The binder covers a mixed surface on its target, inorganic pyrophosphatase: greasy aromatic and proline patches, with acidic side chains and an occasional basic one between them. The binder is an antibody Fv, with a heavy chain (H:) and a light chain (L:). Residues without a prefix belong to the target. Numbers run sequentially along each chain shown. Every structure and every binding outcome here is computed from modeled complexes, not measured.

Target sequence: MENLFWSRLDQLIASSEIIIDRPKGSRHPRYPDFTYPLDYGYLTGTTTVDGHGVDVWQGSVEHRRLTAIACTVDIEKKDAEIKLIIGCTEEDIGIIEDFHNGPFQSAIIIRRE

Starting binder sequence: VH: EVQLVESGGGLVQPGGSLRLSCAASGYTFGDYHTHWVRQAPGKGLEWVGMISAEYLVTRFNPNFKDRFTISADTSKNTAYLQMNSLRAEDTAVYYCATSGYGGYYFAYWGQGTLVTVSS VL: DIQMTQSPSSLSASVGDRVTITCKSSQSLYYRFKGKNALAWYQQKPGKAPKLLIYWADKLQSGVPSRFSGSGSGTDFTLTISSLQPEDFATYYCQQYRHVPFTFGQGTKVEIK

Folding the sequences together gives this model.
Amino acid sequence: MENLFWSRLDQLIASSEIIIDRPKGSRHPRYPDFTYPLDYGYLTGTTTVDGHGVDVWQGSVEHRRLTAIACTVDIEKKDAEIKLIIGCTEEDIGIIEDFHNGPFQSAIIIRRE
Amino acid sequence: EVQLVESGGGLVQPGGSLRLSCAASGYTFGDYHTHWVRQAPGKGLEWVGMISAEYLVTRFNPNFKDRFTISADTSKNTAYLQMNSLRAEDTAVYYCATSGYGGYYFAYWGQGTLVTVSS
Amino acid sequence: DIQMTQSPSSLSASVGDRVTITCKSSQSLYYRFKGKNALAWYQQKPGKAPKLLIYWADKLQSGVPSRFSGSGSGTDFTLTISSLQPEDFATYYCQQYRHVPFTFGQGTKVEIK
């Protein structure tokens, strides 16, 4: 029996639209050495505690299935978030993990079965 | 035109304290991390720690976190290294250096300030 | 902590010689999201601050002569000076920035005959 958490995320995704505002290879607007390794964006019509939409990594696979989440803790911003991992291979997930693990941010990846 | 100027070094007795300053100019201070790196006479380089100028959050080499603190005053474009409970082995030239986000290599360095800890 | 070991500790060479310095890390320095290795090389002359030569293992810093090059991947890295010049006598350091605390090799002193 699948955990209701995952099916609720599927419902959230289905009722929303993914907006990619940081395409793969784009530079961060303030930090020129900081580029996005995959398409990154958010779900429309959703909000987090800080008022922004739920963040999404969109990978190299054409299907848009939710296969994992990244649970991030950022000690600079003093926040913790989840980020949806959609259409990603294991290689893509490893890239996402490395992206979110640095001197001021840590992440764990929780894979869907 | 990027410049980093350290100051505040000098002679201090064991157990004493010093505060070093790193005055920065020629770049947007909040867009970079500031690092402290030290070098004992005739020895190699040792990373002391860093501060995120935008968020004022620090990371340290574990060898120093209990005795040294790093701070910054963004209105003065200045980072500080507060050194307490100084020991003879802390004698070194102390450099400040900058890195960007996403890559922690040091393109710009100050000329260093000497701290001598001796009775 | 990641240990950085340089070889040799010192060397003597003539002007025009090809010089290589190696640096070995105790852990891989590879960043999957960058497709690059988090390694830098520095030159330090007596009484002066270190000067950045190479970043991301093989990228030449602006203003550094093209006789300097970097190579390697994972745990094994090399700095090459293709034709040694009199101004190249200095101590050279590798530095990893994959994981905090950031660490340096012990240095390689290059002396010109």

The covered surface has three parts. One is the loop from R30 to P37, which includes Y31, D33 and F34. The second is a helix carrying I95, E97, D98 and F99. The third pairs I75 and E76 with P103 and F104. In the starting model, the heavy chain covers mainly R30, Y31, E76, P103 and F104. The light chain holds the helix, where L:R32 and L:R98 form salt bridges with its acids and L:F33 sits among P37, D98 and F99.

Each design below is compared with the parent sequence, meaning the best design so far.

## H:Y55R + H:Y101M + H:Y105G

Problem: Three heavy-chain tyrosines are replaced. H:Y55 lies against E76 and K77, H:Y101 touches Y31, and H:Y105 hydrogen-bonds to D33. Can the interface do without all three?

Solution: This is a far poorer predicted binder, so the parent sequence stays. The model gives no trustworthy placement, so new contacts cannot be read. Losing three aromatic side chains at once probably hurts, but the shares cannot be separated.

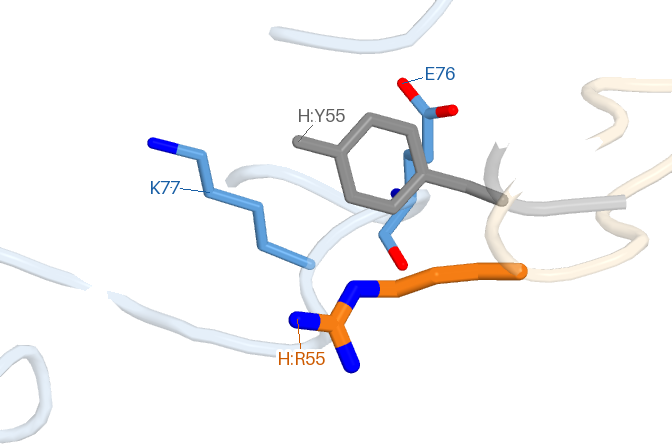
Close-up of H:Y55R near E76 and K77, with the old side chain gray, the new one orange and the target's residues blue. The close-ups each come from a single predicted structure, whose polar contacts are dashed; only those that persist from model to model count as bonds in the text.

## H:S52N + H:Y101D + L:R98K

Problem: H:S52 hydrogen-bonds to E76, H:Y101 touches Y31, and L:R98 forms a salt bridge with D98. The lysine keeps the positive charge, while the aspartate adds a negative one. What happens to binding?

Solution: Predicted binding is much weaker, and the parent sequence is kept. Again the pose is too uncertain to interpret. One plausible factor is the new acid at H:101, near the target's D33, but the other two replacements may matter as much.

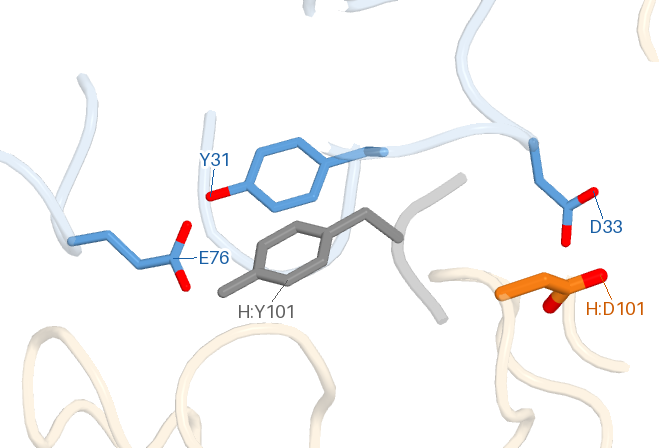
Close-up of H:Y101D laid onto the earlier design's pose, with Y31, D33 and E76.

## H:Y101Q

Problem: Now H:Y101 changes alone. Its ring rests on Y31. Does glutamine, polar and not aromatic, serve as well?

Solution: Predicted affinity is about level with the parent sequence, which remains in place. H:Q101 still touches Y31, and L:K34 gains contact with F34. Glutamine is probably long enough to keep the contact without a ring.

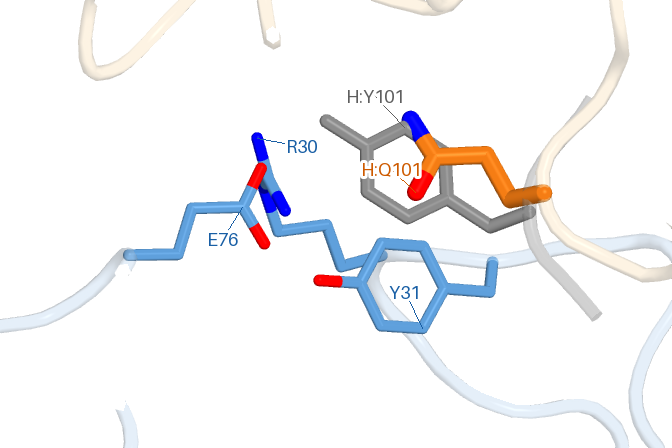
Close-up of H:Y101Q, with R30, Y31 and E76.

## H:H33Y + H:L56G

Problem: H:H33 rests against F104, while H:L56 has no lasting contact with the target. What do a larger aromatic at 33 and a bare glycine at 56 do?

Solution: This design is predicted to bind far more tightly, and both replacements carry forward into a new parent sequence. H:Y33 keeps F104 and adds a hydrogen bond to E76, even though H:E54 loses its salt bridge with R30. Tyrosine's mix of ring and hydroxyl likely suits this greasy, acidic corner. The share due to H:L56G is unknown.

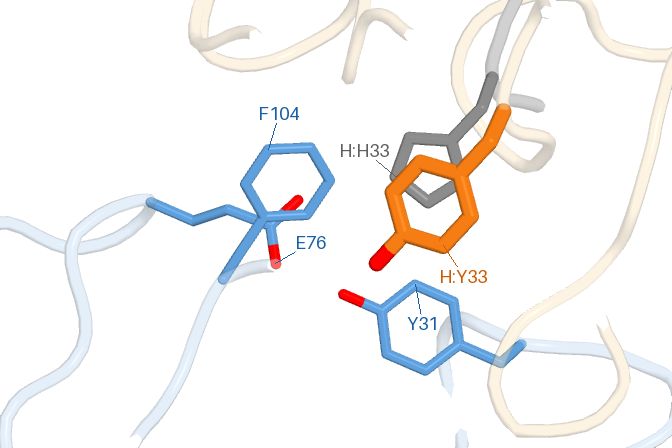
Close-up of H:H33Y, with Y31, E76 and F104.

## H:Y101G

Problem: In the new parent sequence, H:Y101 touches Y31 and F34, and its side chain hydrogen-bonds to the backbone of F99. What if the side chain is removed altogether?

Solution: It is a poorer predicted binder, and the parent sequence stands. H:G101 makes only marginal contact with D33 and F34, and H:M50 loses P103. Having no side chain, glycine probably cannot fill the space that tyrosine occupied.

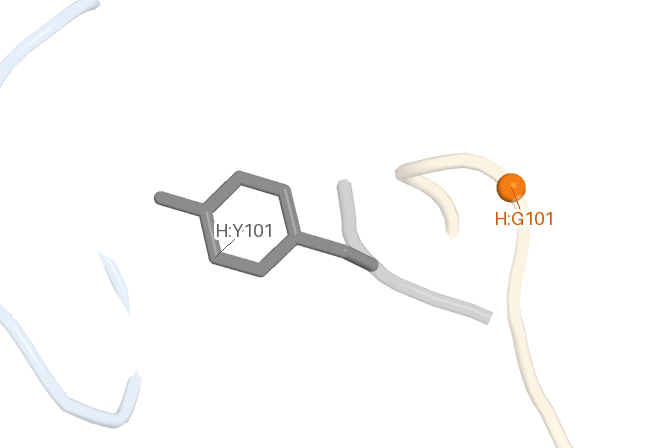
Close-up of H:Y101G with the old binder laid onto the new pose, where no target residue is close enough to be drawn.

## H:G30D

Problem: H:G30 hydrogen-bonds to R30 through its own backbone. Might an acidic side chain beside a target arginine help?

Solution: Predicted affinity hardly moves, so the parent sequence is unchanged. H:D30 has no stable contact with the target and the backbone hydrogen bond is gone. However, H:E54 regains its salt bridge with R30, and H:Y55 reaches K77. These gains and losses may roughly cancel.

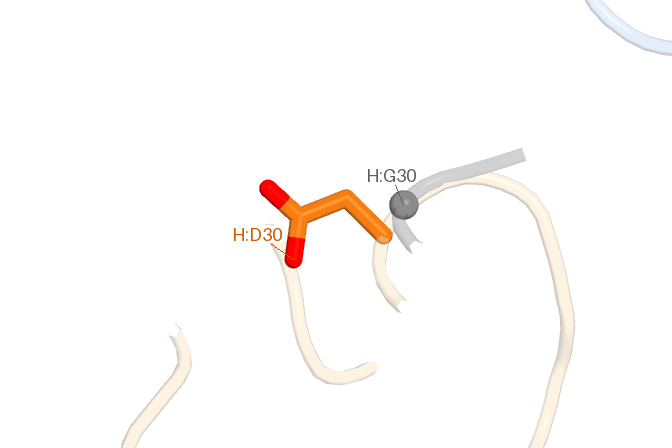
Close-up of H:G30D, where no target residue is close enough to be drawn.

## H:Y33A

Problem: H:Y33 bonds to E76 and rests on F104. How much depends on that side chain?

Solution: A great deal, by prediction: affinity drops sharply, and the parent sequence keeps its tyrosine. No reliable pose emerges to show the new contacts. Alanine has neither ring nor hydroxyl, so it likely gives up both interactions.

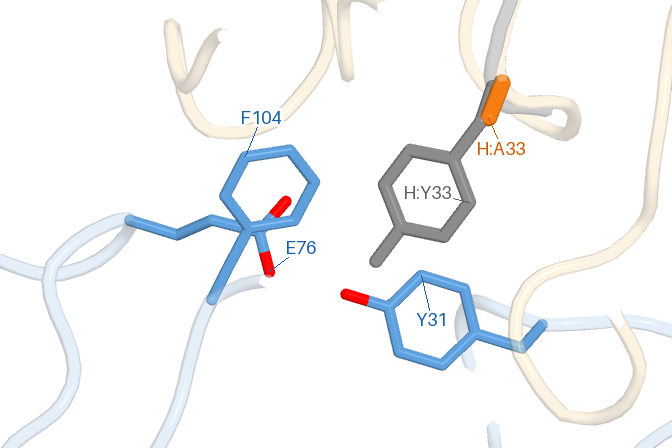
Close-up of H:Y33A laid onto the earlier design's pose, with Y31, E76 and F104.

## H:R59D + H:Y104E + L:F33Y

Problem: H:R59 hydrogen-bonds to the backbone of P103 and lies along P103 and F104. H:Y104 also covers P103. L:F33 sits among F34, P37, D98 and F99. Can two acids and an added hydroxyl replace them?

Solution: The combination is predicted to bind more weakly, and the parent sequence remains. H:D59 only grazes P103 and F104, while H:E104 still rests on P103. L:Y33 gains I95 but leaves F34, and H:Y33 loses its bond to E76. The shorter aspartate may reach less well than arginine, though no single replacement can be blamed.

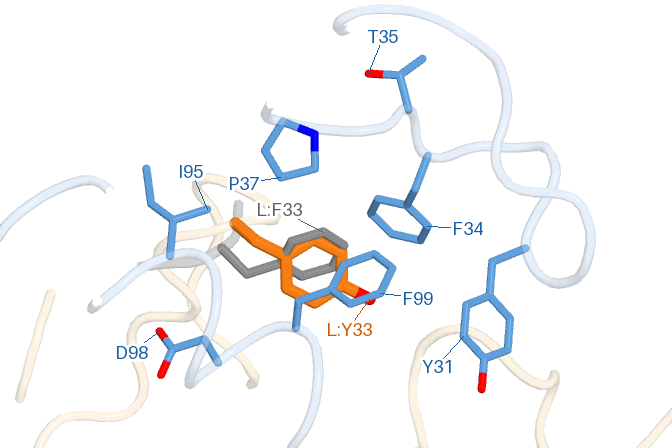
Close-up of L:F33Y, with Y31, F34, T35, P37, I95, D98 and F99.

## H:G30T

Problem: H:G30 is back, with its backbone hydrogen bond to R30. What does a small, uncharged threonine do here?

Solution: Predicted binding is essentially unchanged, so the parent sequence is retained. H:T30 keeps the backbone bond, and H:Y55 also touches K77. The threonine side chain probably adds little of its own.

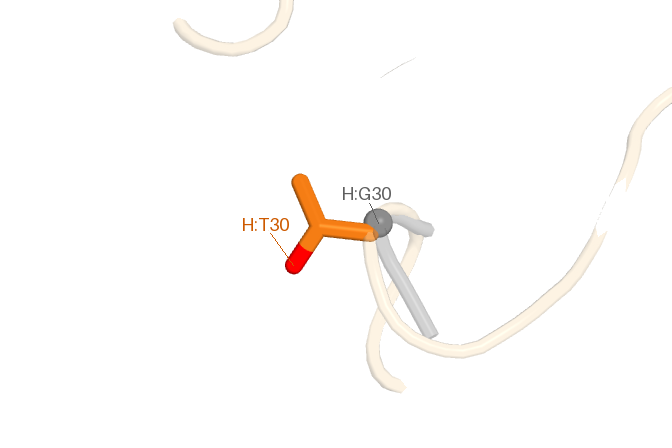
Close-up of H:G30T, where no target residue is close enough to be drawn.

## H:R59F

Problem: H:R59 changes alone. It bonds to the backbone of P103 and lies against P103 and F104. Would an aromatic ring do better beside such greasy neighbors?

Solution: This is a far poorer predicted binder, and H:R59 stays in the parent sequence. The modeled placement is too unsure to show what phenylalanine touches. Its side chain cannot hydrogen-bond, which probably matters here.

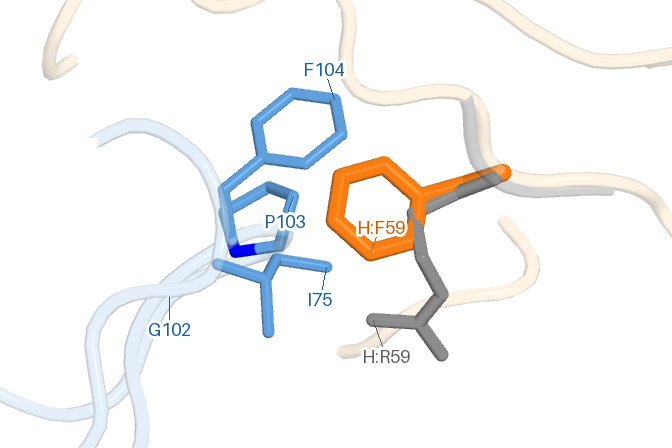
Close-up of H:R59F laid onto the earlier design's pose, with I75, G102, P103 and F104.

## H:Y33H + H:E54W + L:R98N

Problem: H:Y33 bonds to E76 and rests on F104, H:E54 lies against R30, and L:R98 pairs with D98. What follows from restoring histidine while removing one charge from each chain?

Solution: Predicted affinity is far lower, and the parent sequence holds. The new contacts cannot be read with confidence. Losing charges opposite R30 and D98 may contribute, but the three effects are tangled together.

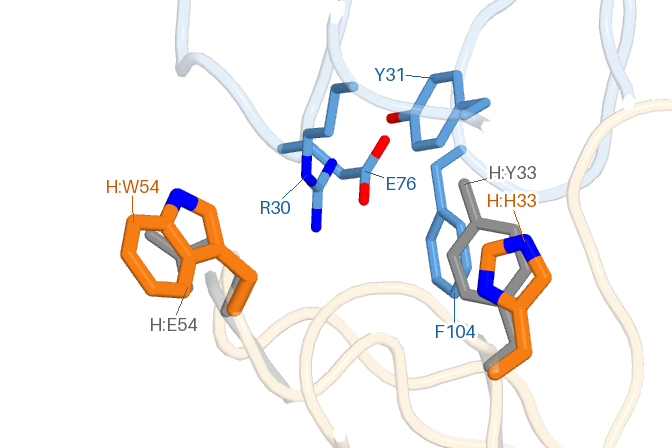
Close-up of H:Y33H and H:E54W laid onto the earlier design's pose, with R30, Y31, E76 and F104.

## H:G102F

Problem: H:G102 has no lasting contact with the target. Does a large aromatic side chain find anything to hold?

Solution: It is a better predicted binder, and H:F102 joins the parent sequence. The new ring rests on F34 and F99, while H:D31 and H:E54 both form salt bridges with R30. Aromatic contact with two target phenylalanines is the likely benefit.

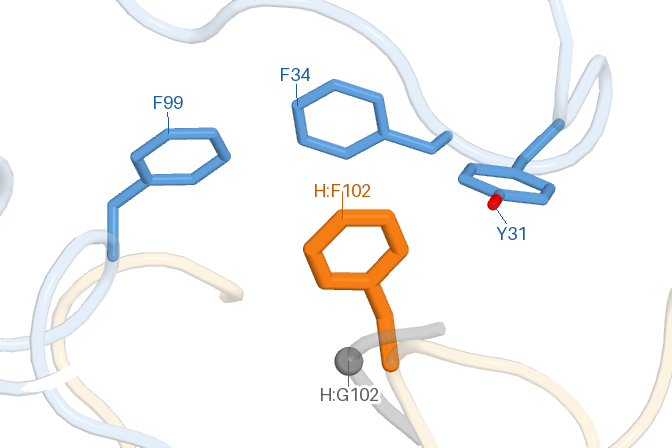
Close-up of H:G102F, with Y31, F34 and F99.

## H:Y55F + L:F33S + L:V100A

Problem: H:Y55 touches E76 and K77, L:F33 lies among F34, P37, I95, D98 and F99, and L:V100 covers P103. All three become smaller or lose a hydroxyl. Does the interface tolerate it?

Solution: Predicted binding is far weaker, so none of these is kept. H:F55 loses K77, L:S33 loses F34 and P37, and L:A100 has no stable contact. Smaller side chains probably leave greasy surface uncovered, but the damage cannot be divided among them.

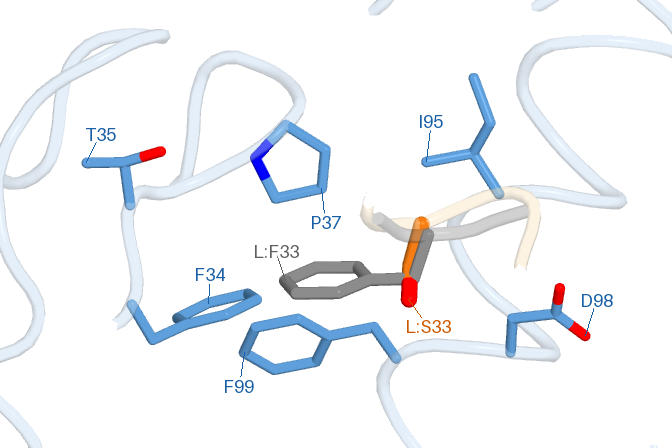
Close-up of L:F33S, with F34, T35, P37, I95, D98 and F99.

## H:Y33R + H:V57T

Problem: H:Y33 bonds to E76 and touches F104; H:V57 also lies against both. Can a positive charge and a small polar side chain take over?

Solution: Predicted affinity is about equal, and the parent sequence does not change. H:R33 forms a salt bridge with E76 and still touches F104, while H:T57 hydrogen-bonds to the backbone of I75. H:S52, however, loses some contact. Arginine's charge plausibly stands in for tyrosine's hydrogen bond.

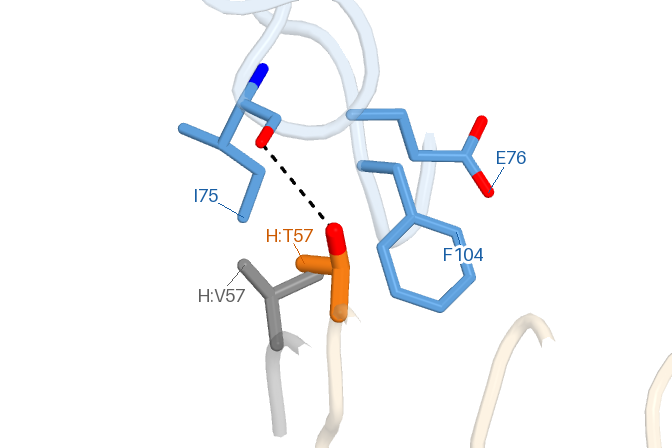
Close-up of H:V57T, with I75, E76 and F104.

## H:A53P + L:Y31F + L:A38Q

Problem: H:A53 and L:A38 have no lasting target contact. L:Y31 touches D98 and hydrogen-bonds to its backbone, a bond phenylalanine cannot make. What is the net effect?

Solution: The design is predicted to bind more tightly, and all three replacements enter the parent sequence. L:F31 still touches D98, and L:K34 and L:W56 now reach F34, yet H:E54 loses its salt bridge with R30. These mixed changes do not clearly explain the gain, nor show which replacement brings it.

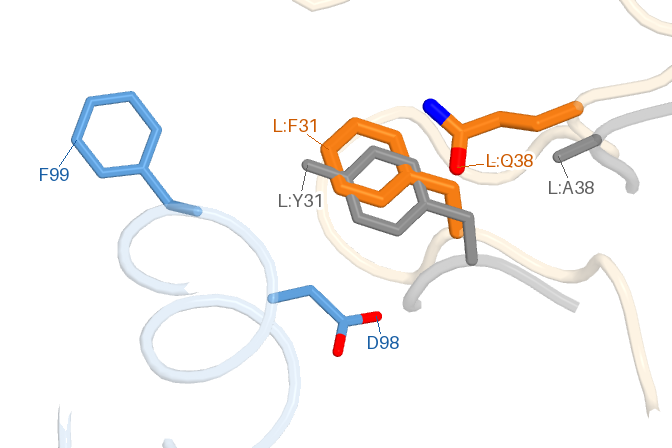
Close-up of L:Y31F and L:A38Q, with D98 and F99.

## L:W56V

Problem: L:W56 rests on F34. Is the smaller, still greasy valine enough?

Solution: It is a poorer predicted binder, and L:W56 stays. L:V56 has no stable contact, and L:K34 loses its hydrogen bond to the backbone of D33. Valine is probably too small to reach F34.

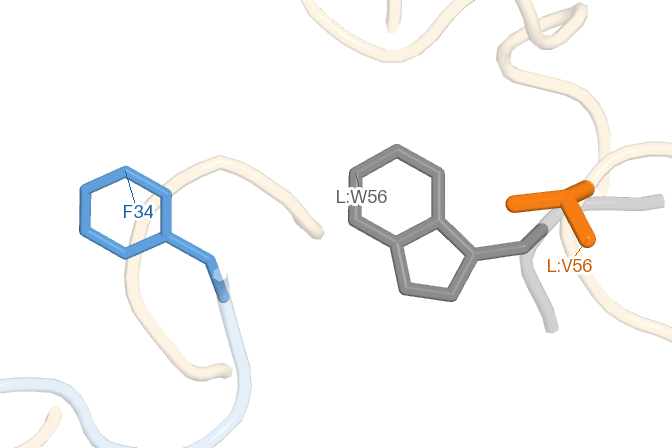
Close-up of L:W56V, with F34.

The best design overall is therefore the parent sequence from before this last replacement. It carries H:H33Y, H:L56G, H:G102F, H:A53P, L:Y31F and L:A38Q, and is predicted to bind far more tightly than the starting binder.

Final binder sequence: VH: EVQLVESGGGLVQPGGSLRLSCAASGYTFGDYYTHWVRQAPGKGLEWVGMISPEYGVTRFNPNFKDRFTISADTSKNTAYLQMNSLRAEDTAVYYCATSGYFGYYFAYWGQGTLVTVSS VL: DIQMTQSPSSLSASVGDRVTITCKSSQSLYFRFKGKNQLAWYQQKPGKAPKLLIYWADKLQSGVPSRFSGSGSGTDFTLTISSLQPEDFATYYCQQYRHVPFTFGQGTKVEIK

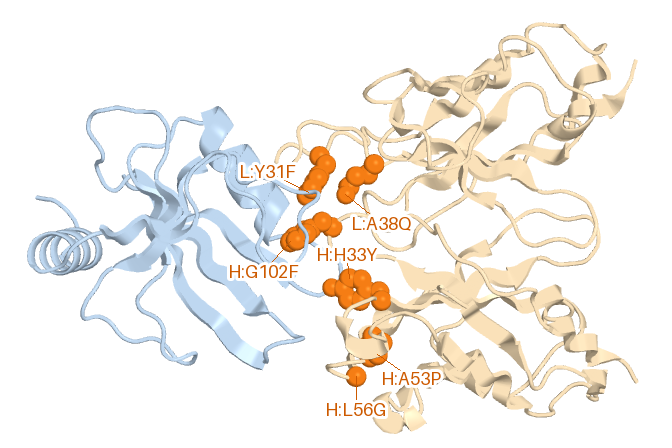
The whole final complex, with the target pale blue, the binder pale orange and the side chains that differ from the start as orange spheres.

## What this target wants from a binder

At E76 and F104, the predictions favor a side chain at H:33 that serves both: tyrosine does, arginine appears to match it, and alanine fails badly. Nearby, H:R59 is best kept, since phenylalanine alone costs a great deal and aspartate does poorly in company.

Around F34 and F99, large aromatics are favored: H:F102 helps, and shrinking L:W56 hurts. H:101 needs a side chain with some length, but not necessarily a ring, as glutamine holds level where glycine slips.

On the helix, keeping L:R32, L:R98 and L:F33 looks prudent. L:R32 is never varied, and changes at the other two are predicted to do worse only alongside other replacements, so their separate worth is unproven. The same doubt covers H:Y55 and L:V100. H:30 appears tolerant.

The predictions advise against trimming aromatics that cover greasy surface, or giving up H:R59's bond to the target backbone. Whether any of these designs truly binds remains unknown.